Engineer: The target is a flavodoxin-like domain-containing protein from Bacillota: MKKVVVIYGSKYGTTEKYAKWISEELNCDLFSYKSIKKDNLLNYDTIIYGGGLYAGGVKGISILKNNFEKIKAKDIVIFTCGISDPKDMNNVNQINANINRIFDLQKNKITIFNLRGGIDYSKLTFLHKTMMKMLKKKVENIEEENLTNENREFLDTYGKKVYFMDKTEIRDIADFVKKKMNL

The starting nanobody, numbered sequentially rather than by an antibody scheme, is: EVQLVESGGGLVQAGDSLRLSCTASGRSISDALVAWFRQAPGKEREFVSVILVVGGATDYADSVRGRFSISADSAKNTVYLQMNSLKPEDTAVYYCAVREEITMIMDFGEGLFSHWGQGTQVTVSS

Predicted complex (target, then binder):
Amino acid sequence: MKKVVVIYGSKYGTTEKYAKWISEELNCDLFSYKSIKKDNLLNYDTIIYGGGLYAGGVKGISILKNNFEKIKAKDIVIFTCGISDPKDMNNVNQINANINRIFDLQKNKITIFNLRGGIDYSKLTFLHKTMMKMLKKKVENIEEENLTNENREFLDTYGKKVYFMDKTEIRDIADFVKKKMNL
Amino acid sequence: EVQLVESGGGLVQAGDSLRLSCTASGRSISDALVAWFRQAPGKEREFVSVILVVGGATDYADSVRGRFSISADSAKNTVYLQMNSLKPEDTAVYYCAVREEITMIMDFGEGLFSHWGQGTQVTVSS
């Protein structure tokens, strides 16, 4: 019988929420990366790992990286969760380049989904608050005829609690996994 | 084009301190993110610390938090990594890297950094 697990690393909670939605849709096991034992990874045929993009790469990815030789023949799905717009291929390319450095995506069968999470400015680290402040100053200096829709969205949402989450994106992940499992 | 040169590496004993420097030339790093990464033998390069040079805001990997301190001297176009309470597992080649463009991508993964130094070796003996 084929077994599926969703594992997540979440800084601000949006990755965890996506992971919960996926596990409900697939009716499968769900763990934080901190709570799953490394030997238990071997019990699954499909591993779905979700990680936030808020410091030092995909949060918690070391659980996959450190065990990769044991799990690389399995079906591996990674989803990322950050606040940049994944409809912009420049964002996707930069994010996925990091995953490629870890796993060599040309050599290894790993499927990646880039999701958009959210942000609560009241909970940002000082570094993230300062980065957003600098970005705001930069965007404010752009002449109006040169503002992109992403620039306008950023200005409109600055300082607020913002959720960019799109539950339909987990349906795409779930459907991909069901297809791999012949479900 | 910015060029980065690391210095200050060496052989030290566990418990010692060491300060690394990363000096940029060709362009000011005052508005940039500058990060330290490290690569131990046989392992992948990993994030250590980052500073947004203007404003001095910093972050650290959990493995070094409380032991390492990143700082900048904008006038010298230089970023420092003060490494205290060194452990054998800190043995690695240390690289500095710069990310000049601040965007909505709030991560510090190595693929987001456009220019890299050649690295400086740090060896911590027991």

Analyst: Every structure and binding effect here is a computed prediction, not a measurement.

Engineer: Does I105T, in the binder's CDR3, make the association less stable?

Analyst: Yes, it is predicted to be less stable. Isoleucine rests against target N91 and Q94, whereas threonine only grazes the target, and binder M104 loses target S84. This spot probably suits a nonpolar side chain. The starting design remains the reference.

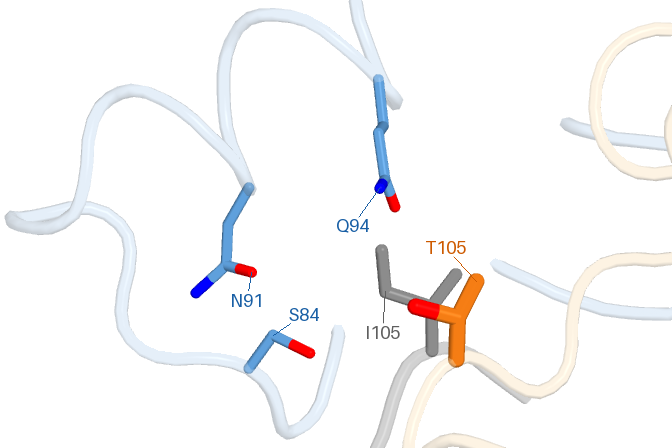
I105T near target S84, N91 and Q94, with the old side chain gray, the new one orange and target residues blue. Each close-up shows one of several predicted models, with close polar atoms joined by dashes; some don't hold up in repeat predictions, and the text doesn't count them.

Engineer: Is S30D+A57S+I102L+D107E a downgrade from the reference?

Analyst: Yes, a large predicted downgrade, with no reliable placement on the target. In the reference, binder A57 lies against target F126, L127 and T130, binder I102 meets target M131, and binder D107 hydrogen-bonds to the target's A55–G57 backbone. Disturbing any of these could be responsible.

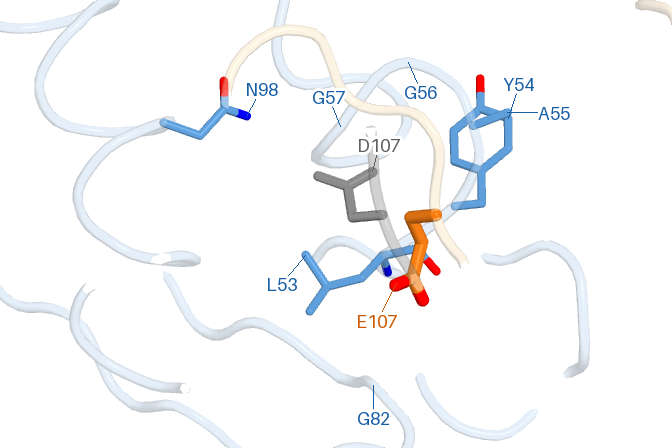
D107E beside target L53–G57 and N98.

Engineer: If we make D31E+G56M+I105V+D107G, do we lose affinity?

Analyst: No, we gain predicted affinity, and this becomes the reference. The longer E31 in CDR1 settles against target M134, the binder's new M56 brushes target F126, and its V105 keeps target N91. Glycine at 107 gives up aspartate's hydrogen bonds, but binder G107 and F108 now bond backbone to backbone with target L53 and A55. Losing the side chain may let the loops approach, though no swap earns the credit alone.

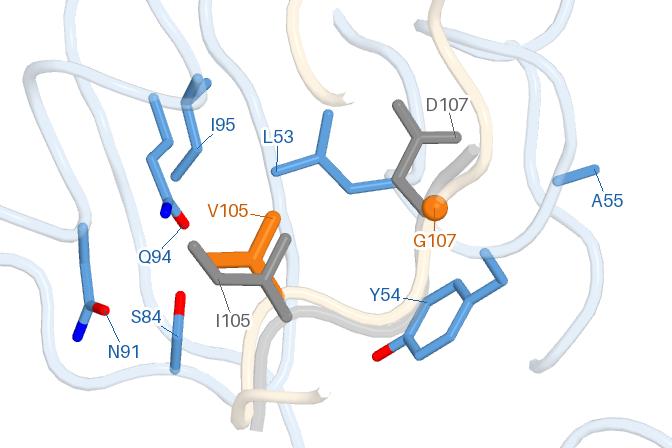
D107G and I105V with target L53–A55, N91 and Q94.

Engineer: Is M104I a stronger or weaker binder than the reference?

Analyst: Weaker, as modelled. This CDR3 methionine nestles among target I83, S84, L135, E150 and F154. Isoleucine keeps most of those and adds M132, but loses E150. A long, flexible chain seems to fit here better than a branched one.

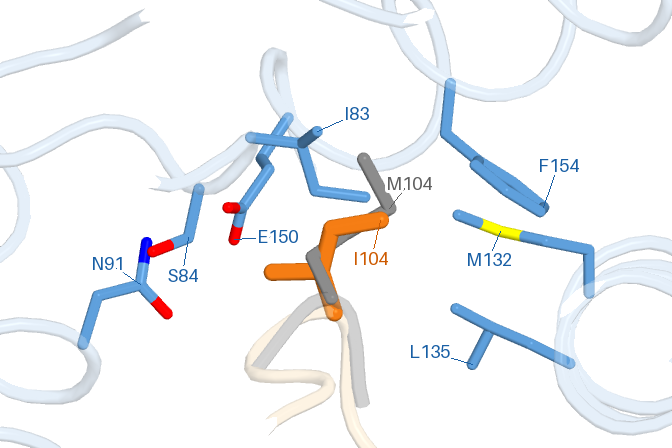
M104I among target I83, S84, M132, L135, E150 and F154.

Engineer: How does L52Q+M106L+E110Q+G111L alter the way the binder recognises the target?

Analyst: Predicted recognition worsens sharply, and no trustworthy binding geometry emerges. The swaps put a polar group where CDR2's L52 covers target T130, M131 and M134, reshape binder M106 beside target H128, remove a negative charge near target R101, and add bulk where binder G111 bonds to target N98. Their effects cannot be separated.

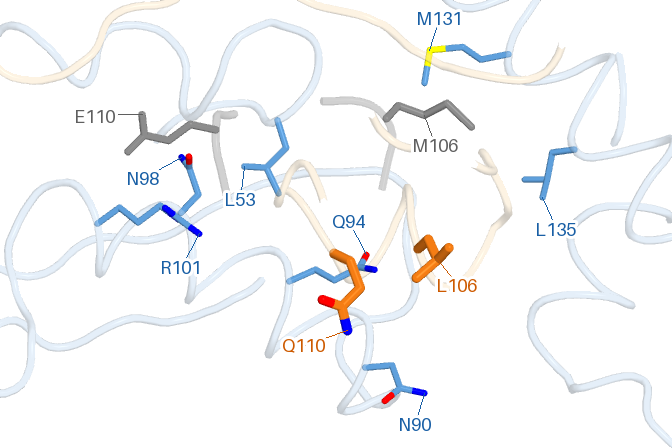
E110Q and M106L laid onto the earlier design's pose, with target N98, R101, M131 and L135.

Engineer: Would you keep V50L or drop it?

Analyst: Drop it; predicted binding suffers. In CDR2, leucine presses on target L127, which valine hardly reaches. However, binder M106, G107 and F108 lose their backbone hydrogen bonds to target H128, L53 and A55. The extra bulk may nudge CDR3 out of position.

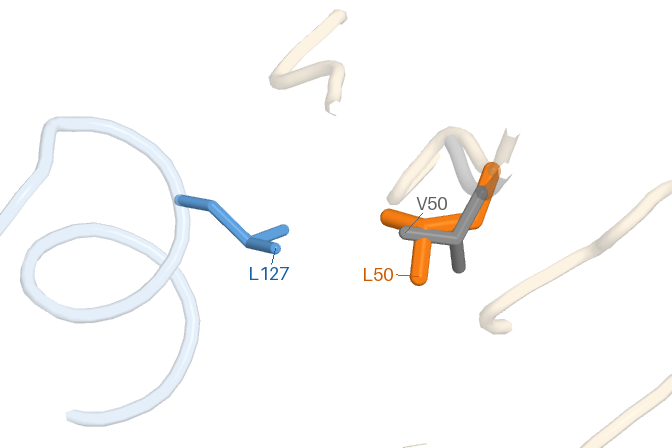
V50L next to target L127.

Engineer: Does V54I+M104A+V105N+M106L make the association less stable?

Analyst: Yes, far less stable in the prediction. Binder I54 keeps target M134, and binder N105 gains hydrogen bonds to target D88 and N91. But alanine at 104 retains only a glancing contact with target L135, and leucine at 106 loses target I83. Stripping away that hydrophobic contact plausibly outweighs the new bonds.

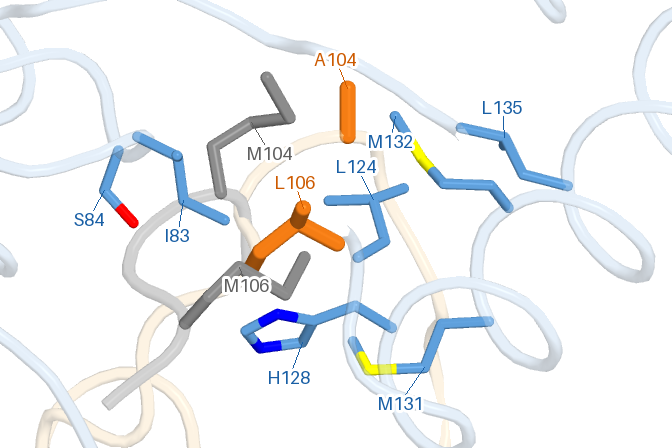
M106L and M104A with target I83, H128, M131, M132 and L135.

Engineer: Should T103I+G109V count as a downgrade?

Analyst: Yes, a steep one by the prediction. Binder residue 103 stays only loosely in touch with the target, while valine at 109 leans on target N98. Meanwhile binder M104 loses target S84 and L135, and binder V105 loses target N91. A side chain replacing glycine may distort CDR3, though the swaps come as a pair.

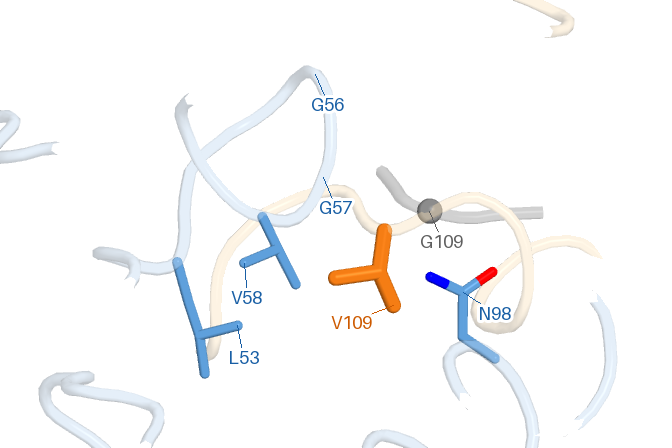
G109V near target G56, G57 and N98.

Engineer: Do we lose affinity with M56Y+L112N?

Analyst: No, predicted affinity rises, making this the reference. Binder Y56 only skims target F126, as methionine did. At 112 in CDR3, leucine merely rested on target Q94, whereas asparagine hydrogen-bonds to that residue's backbone and to target N98. Binder R99 also bonds to target Q94, and binder F47 and D59 reach target A55, although the backbone bonds from binder G107 and F108 go. An amide suiting this polar helix face is the likelier explanation, but it is not isolated.

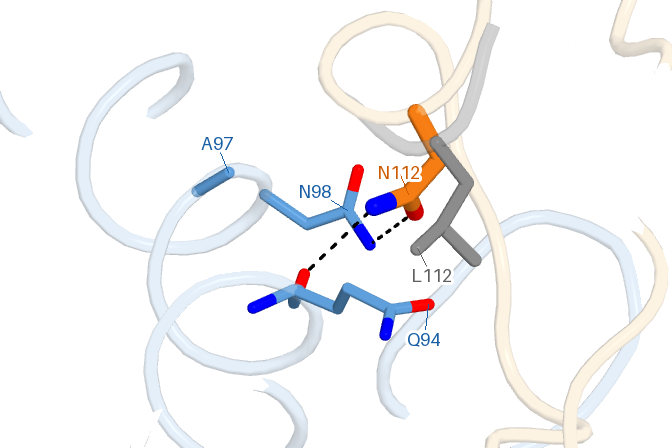
L112N with target Q94, A97 and N98.

Engineer: Is I102T stronger or weaker than the reference?

Analyst: Much weaker, as computed. This CDR3 isoleucine lies across target M131 and M134; threonine keeps M131 but trades M134 for L135. Binder F47 and D59 also lose target A55, and binder R99 loses its bond to target Q94. A hydroxyl is probably a poor match for this greasy surface.

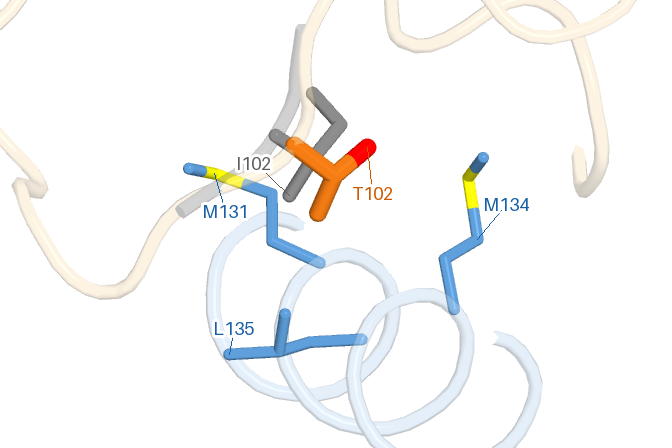
I102T against target M131, M134 and L135.

Engineer: What does A57E+G107V do to recognition?

Analyst: Predicted recognition worsens. Binder E57 keeps alanine's contacts with target F126, L127 and T130 and adds a hydrogen bond to T130, while binder V107 fills in against target L53 and G57. Yet the binder's framework F47 loses target A55 and G56, and its D59 loses target A55. The larger side chains may hold that target loop away.

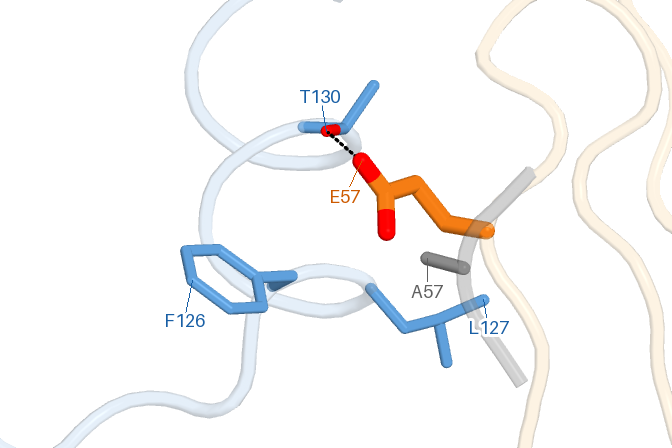
A57E beside target F126, L127 and T130.

Engineer: Do we keep G109D or drop it?

Analyst: Drop it; predicted binding suffers badly. Aspartate gains a hydrogen bond to the backbone of target G57, but glycine's backbone bond to target N98 disappears, as do the contacts of binder F47 and D59 with the target's A55–G56 loop. This lone swap suggests the position needs glycine's small size or flexibility.

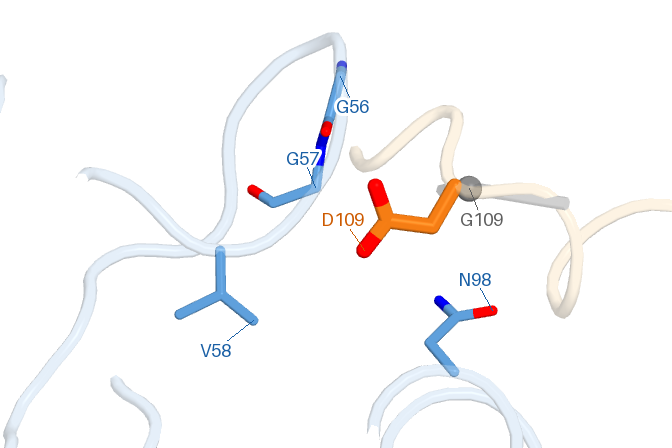
G109D with target G56, G57 and N98.

Engineer: Does L52Y+G55Y+E101P+E110D make the complex less stable?

Analyst: Yes, modelled stability falls a long way. Both CDR2 tyrosines lie on the target helix bearing T130 and M134, and binder D110 keeps the salt bridge to target R101. Proline at binder position 101 gives up a faint contact with target K138, and binder E31, D59 and R99 lose target M134, A55 and Q94 respectively. These mixed changes don't clearly explain so large a fall.

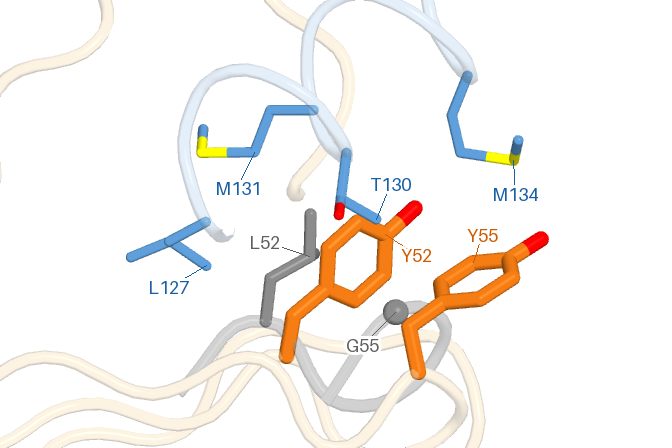
L52Y and G55Y against target L127, T130, M131 and M134.

Engineer: Is G109N+G111N a downgrade?

Analyst: Yes, a severe predicted downgrade. Both binder glycines hydrogen-bond to target N98 through their backbones, and neither asparagine does. Binder R99 and T103 also lose their bonds to target Q94. Side chains here probably stop CDR3 from lying close to the helix.

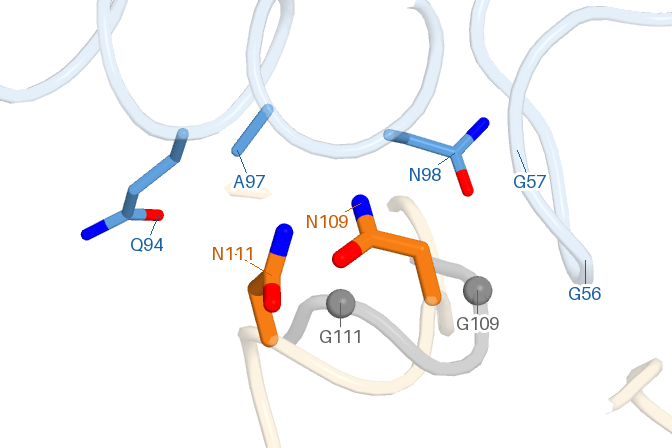
G109N and G111N near target Q94, A97 and N98.

Engineer: Would G55A+G107D+G109E+N112L cost us affinity?

Analyst: Yes, predicted affinity falls heavily, and the binder shifts on the target. Binder A55 remains peripheral, but its D107 now forms a salt bridge with target K59, its E109 bonds to target Y33, and its L112 meets target Y54. The bonds from binder 109 and 112 to target N98 are gone, which suggests those positions help hold the original placement.

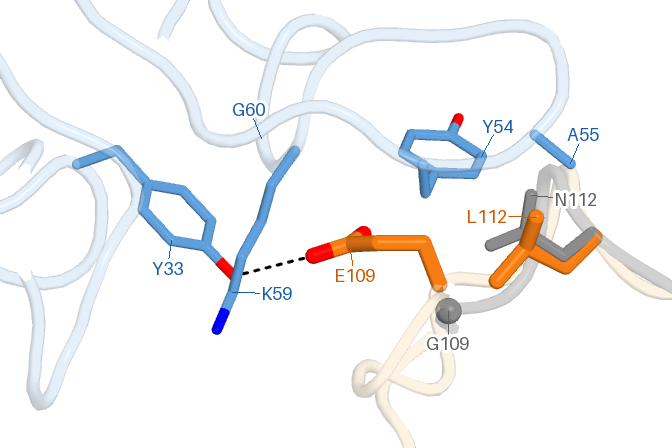
G109E and N112L with target Y33, Y54 and K59, the old binder laid onto the new pose.

Engineer: Does V105I+M106L bind more strongly or more weakly than the reference?

Analyst: Far more weakly, the prediction says. Binder V105 touches target N91, Q94 and I95, but isoleucine keeps only I95. Leucine at 106 preserves the backbone bond to target H128 yet loses target M131, and binder F47 and D59 come away from target A55. Both swaps stay hydrophobic, so shape is the likely issue.

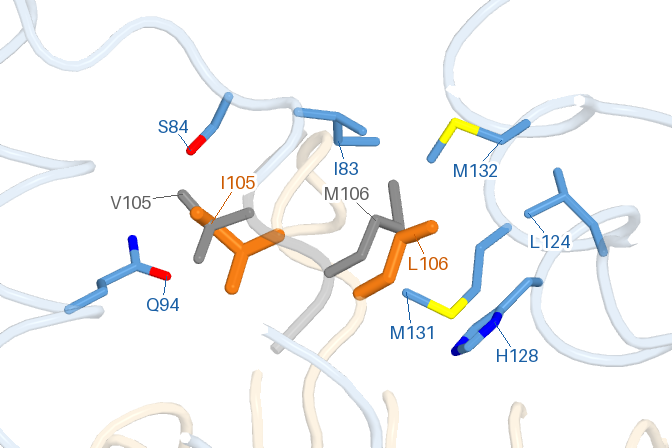
M106L and V105I with target I83, Q94, H128, M131 and M132.

Engineer: How does R99K change recognition?

Analyst: Predicted recognition improves, and this becomes the reference. In CDR3, arginine hydrogen-bonds to target Q94, while lysine scarcely contacts it, and binder T103 now sits against that glutamine. The slimmer side chain may leave the loop room to settle, but the contacts don't fully account for the gain.

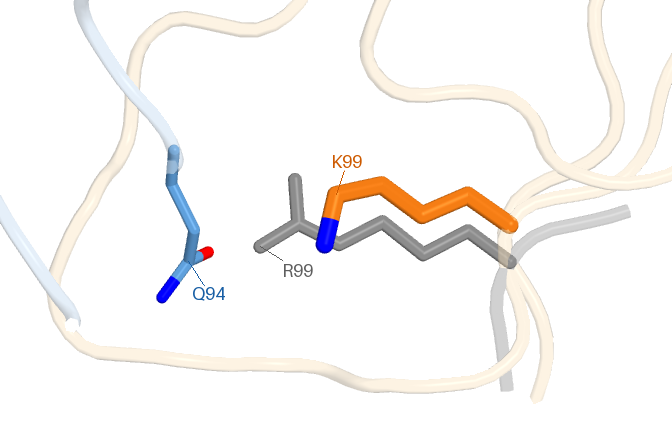
R99K beside target Q94.

Engineer: Which design is best overall?

Analyst: The current reference, carrying D31E+G56Y+R99K+I105V+D107G+L112N. It is predicted to bind far better than the start, with a confidently modelled interface: EVQLVESGGGLVQAGDSLRLSCTASGRSISEALVAWFRQAPGKEREFVSVILVVGYATDYADSVRGRFSISADSAKNTVYLQMNSLKPEDTAVYYCAVKEEITMVMGFGEGNFSHWGQGTQVTVSS

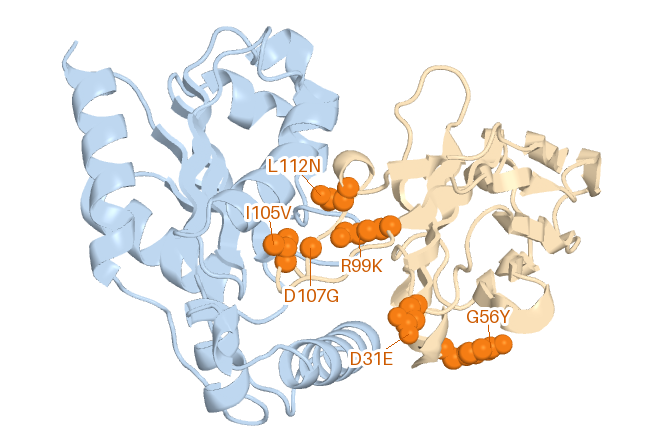
The whole final complex, with the target pale blue, the binder pale orange and side chains that differ from the start as orange spheres.

Engineer: What does this target want from a binder?

Analyst: The predictions favor hydrophobic side chains of the right shape along the target's F126–L135 helix and around its I83 and F154. The binder supplies L52, A57, I102, M104, M106 and F108 there, with V105 against target N91, Q94 and I95. Single swaps support isoleucine over threonine at 102 and methionine over isoleucine at 104. Every design with leucine at 106 fares poorly, though always alongside other swaps.

On the target's polar face of Q94, N98 and R101, they favor hydrogen bonds from binder T103 and N112, backbone bonds from binder G109 and G111, and a salt bridge from binder E110, with lysine at 99 nearby. The target's Y54–G57 loop is met by the backbone of binder F108 and by binder F47 and D59, with glycine at 107.

They disfavor any side chain tried at binder 109, threonine at 102 or 105, and extra bulk at 50. Above all, avoid buying one new contact at the cost of the backbone bonds and packing around it.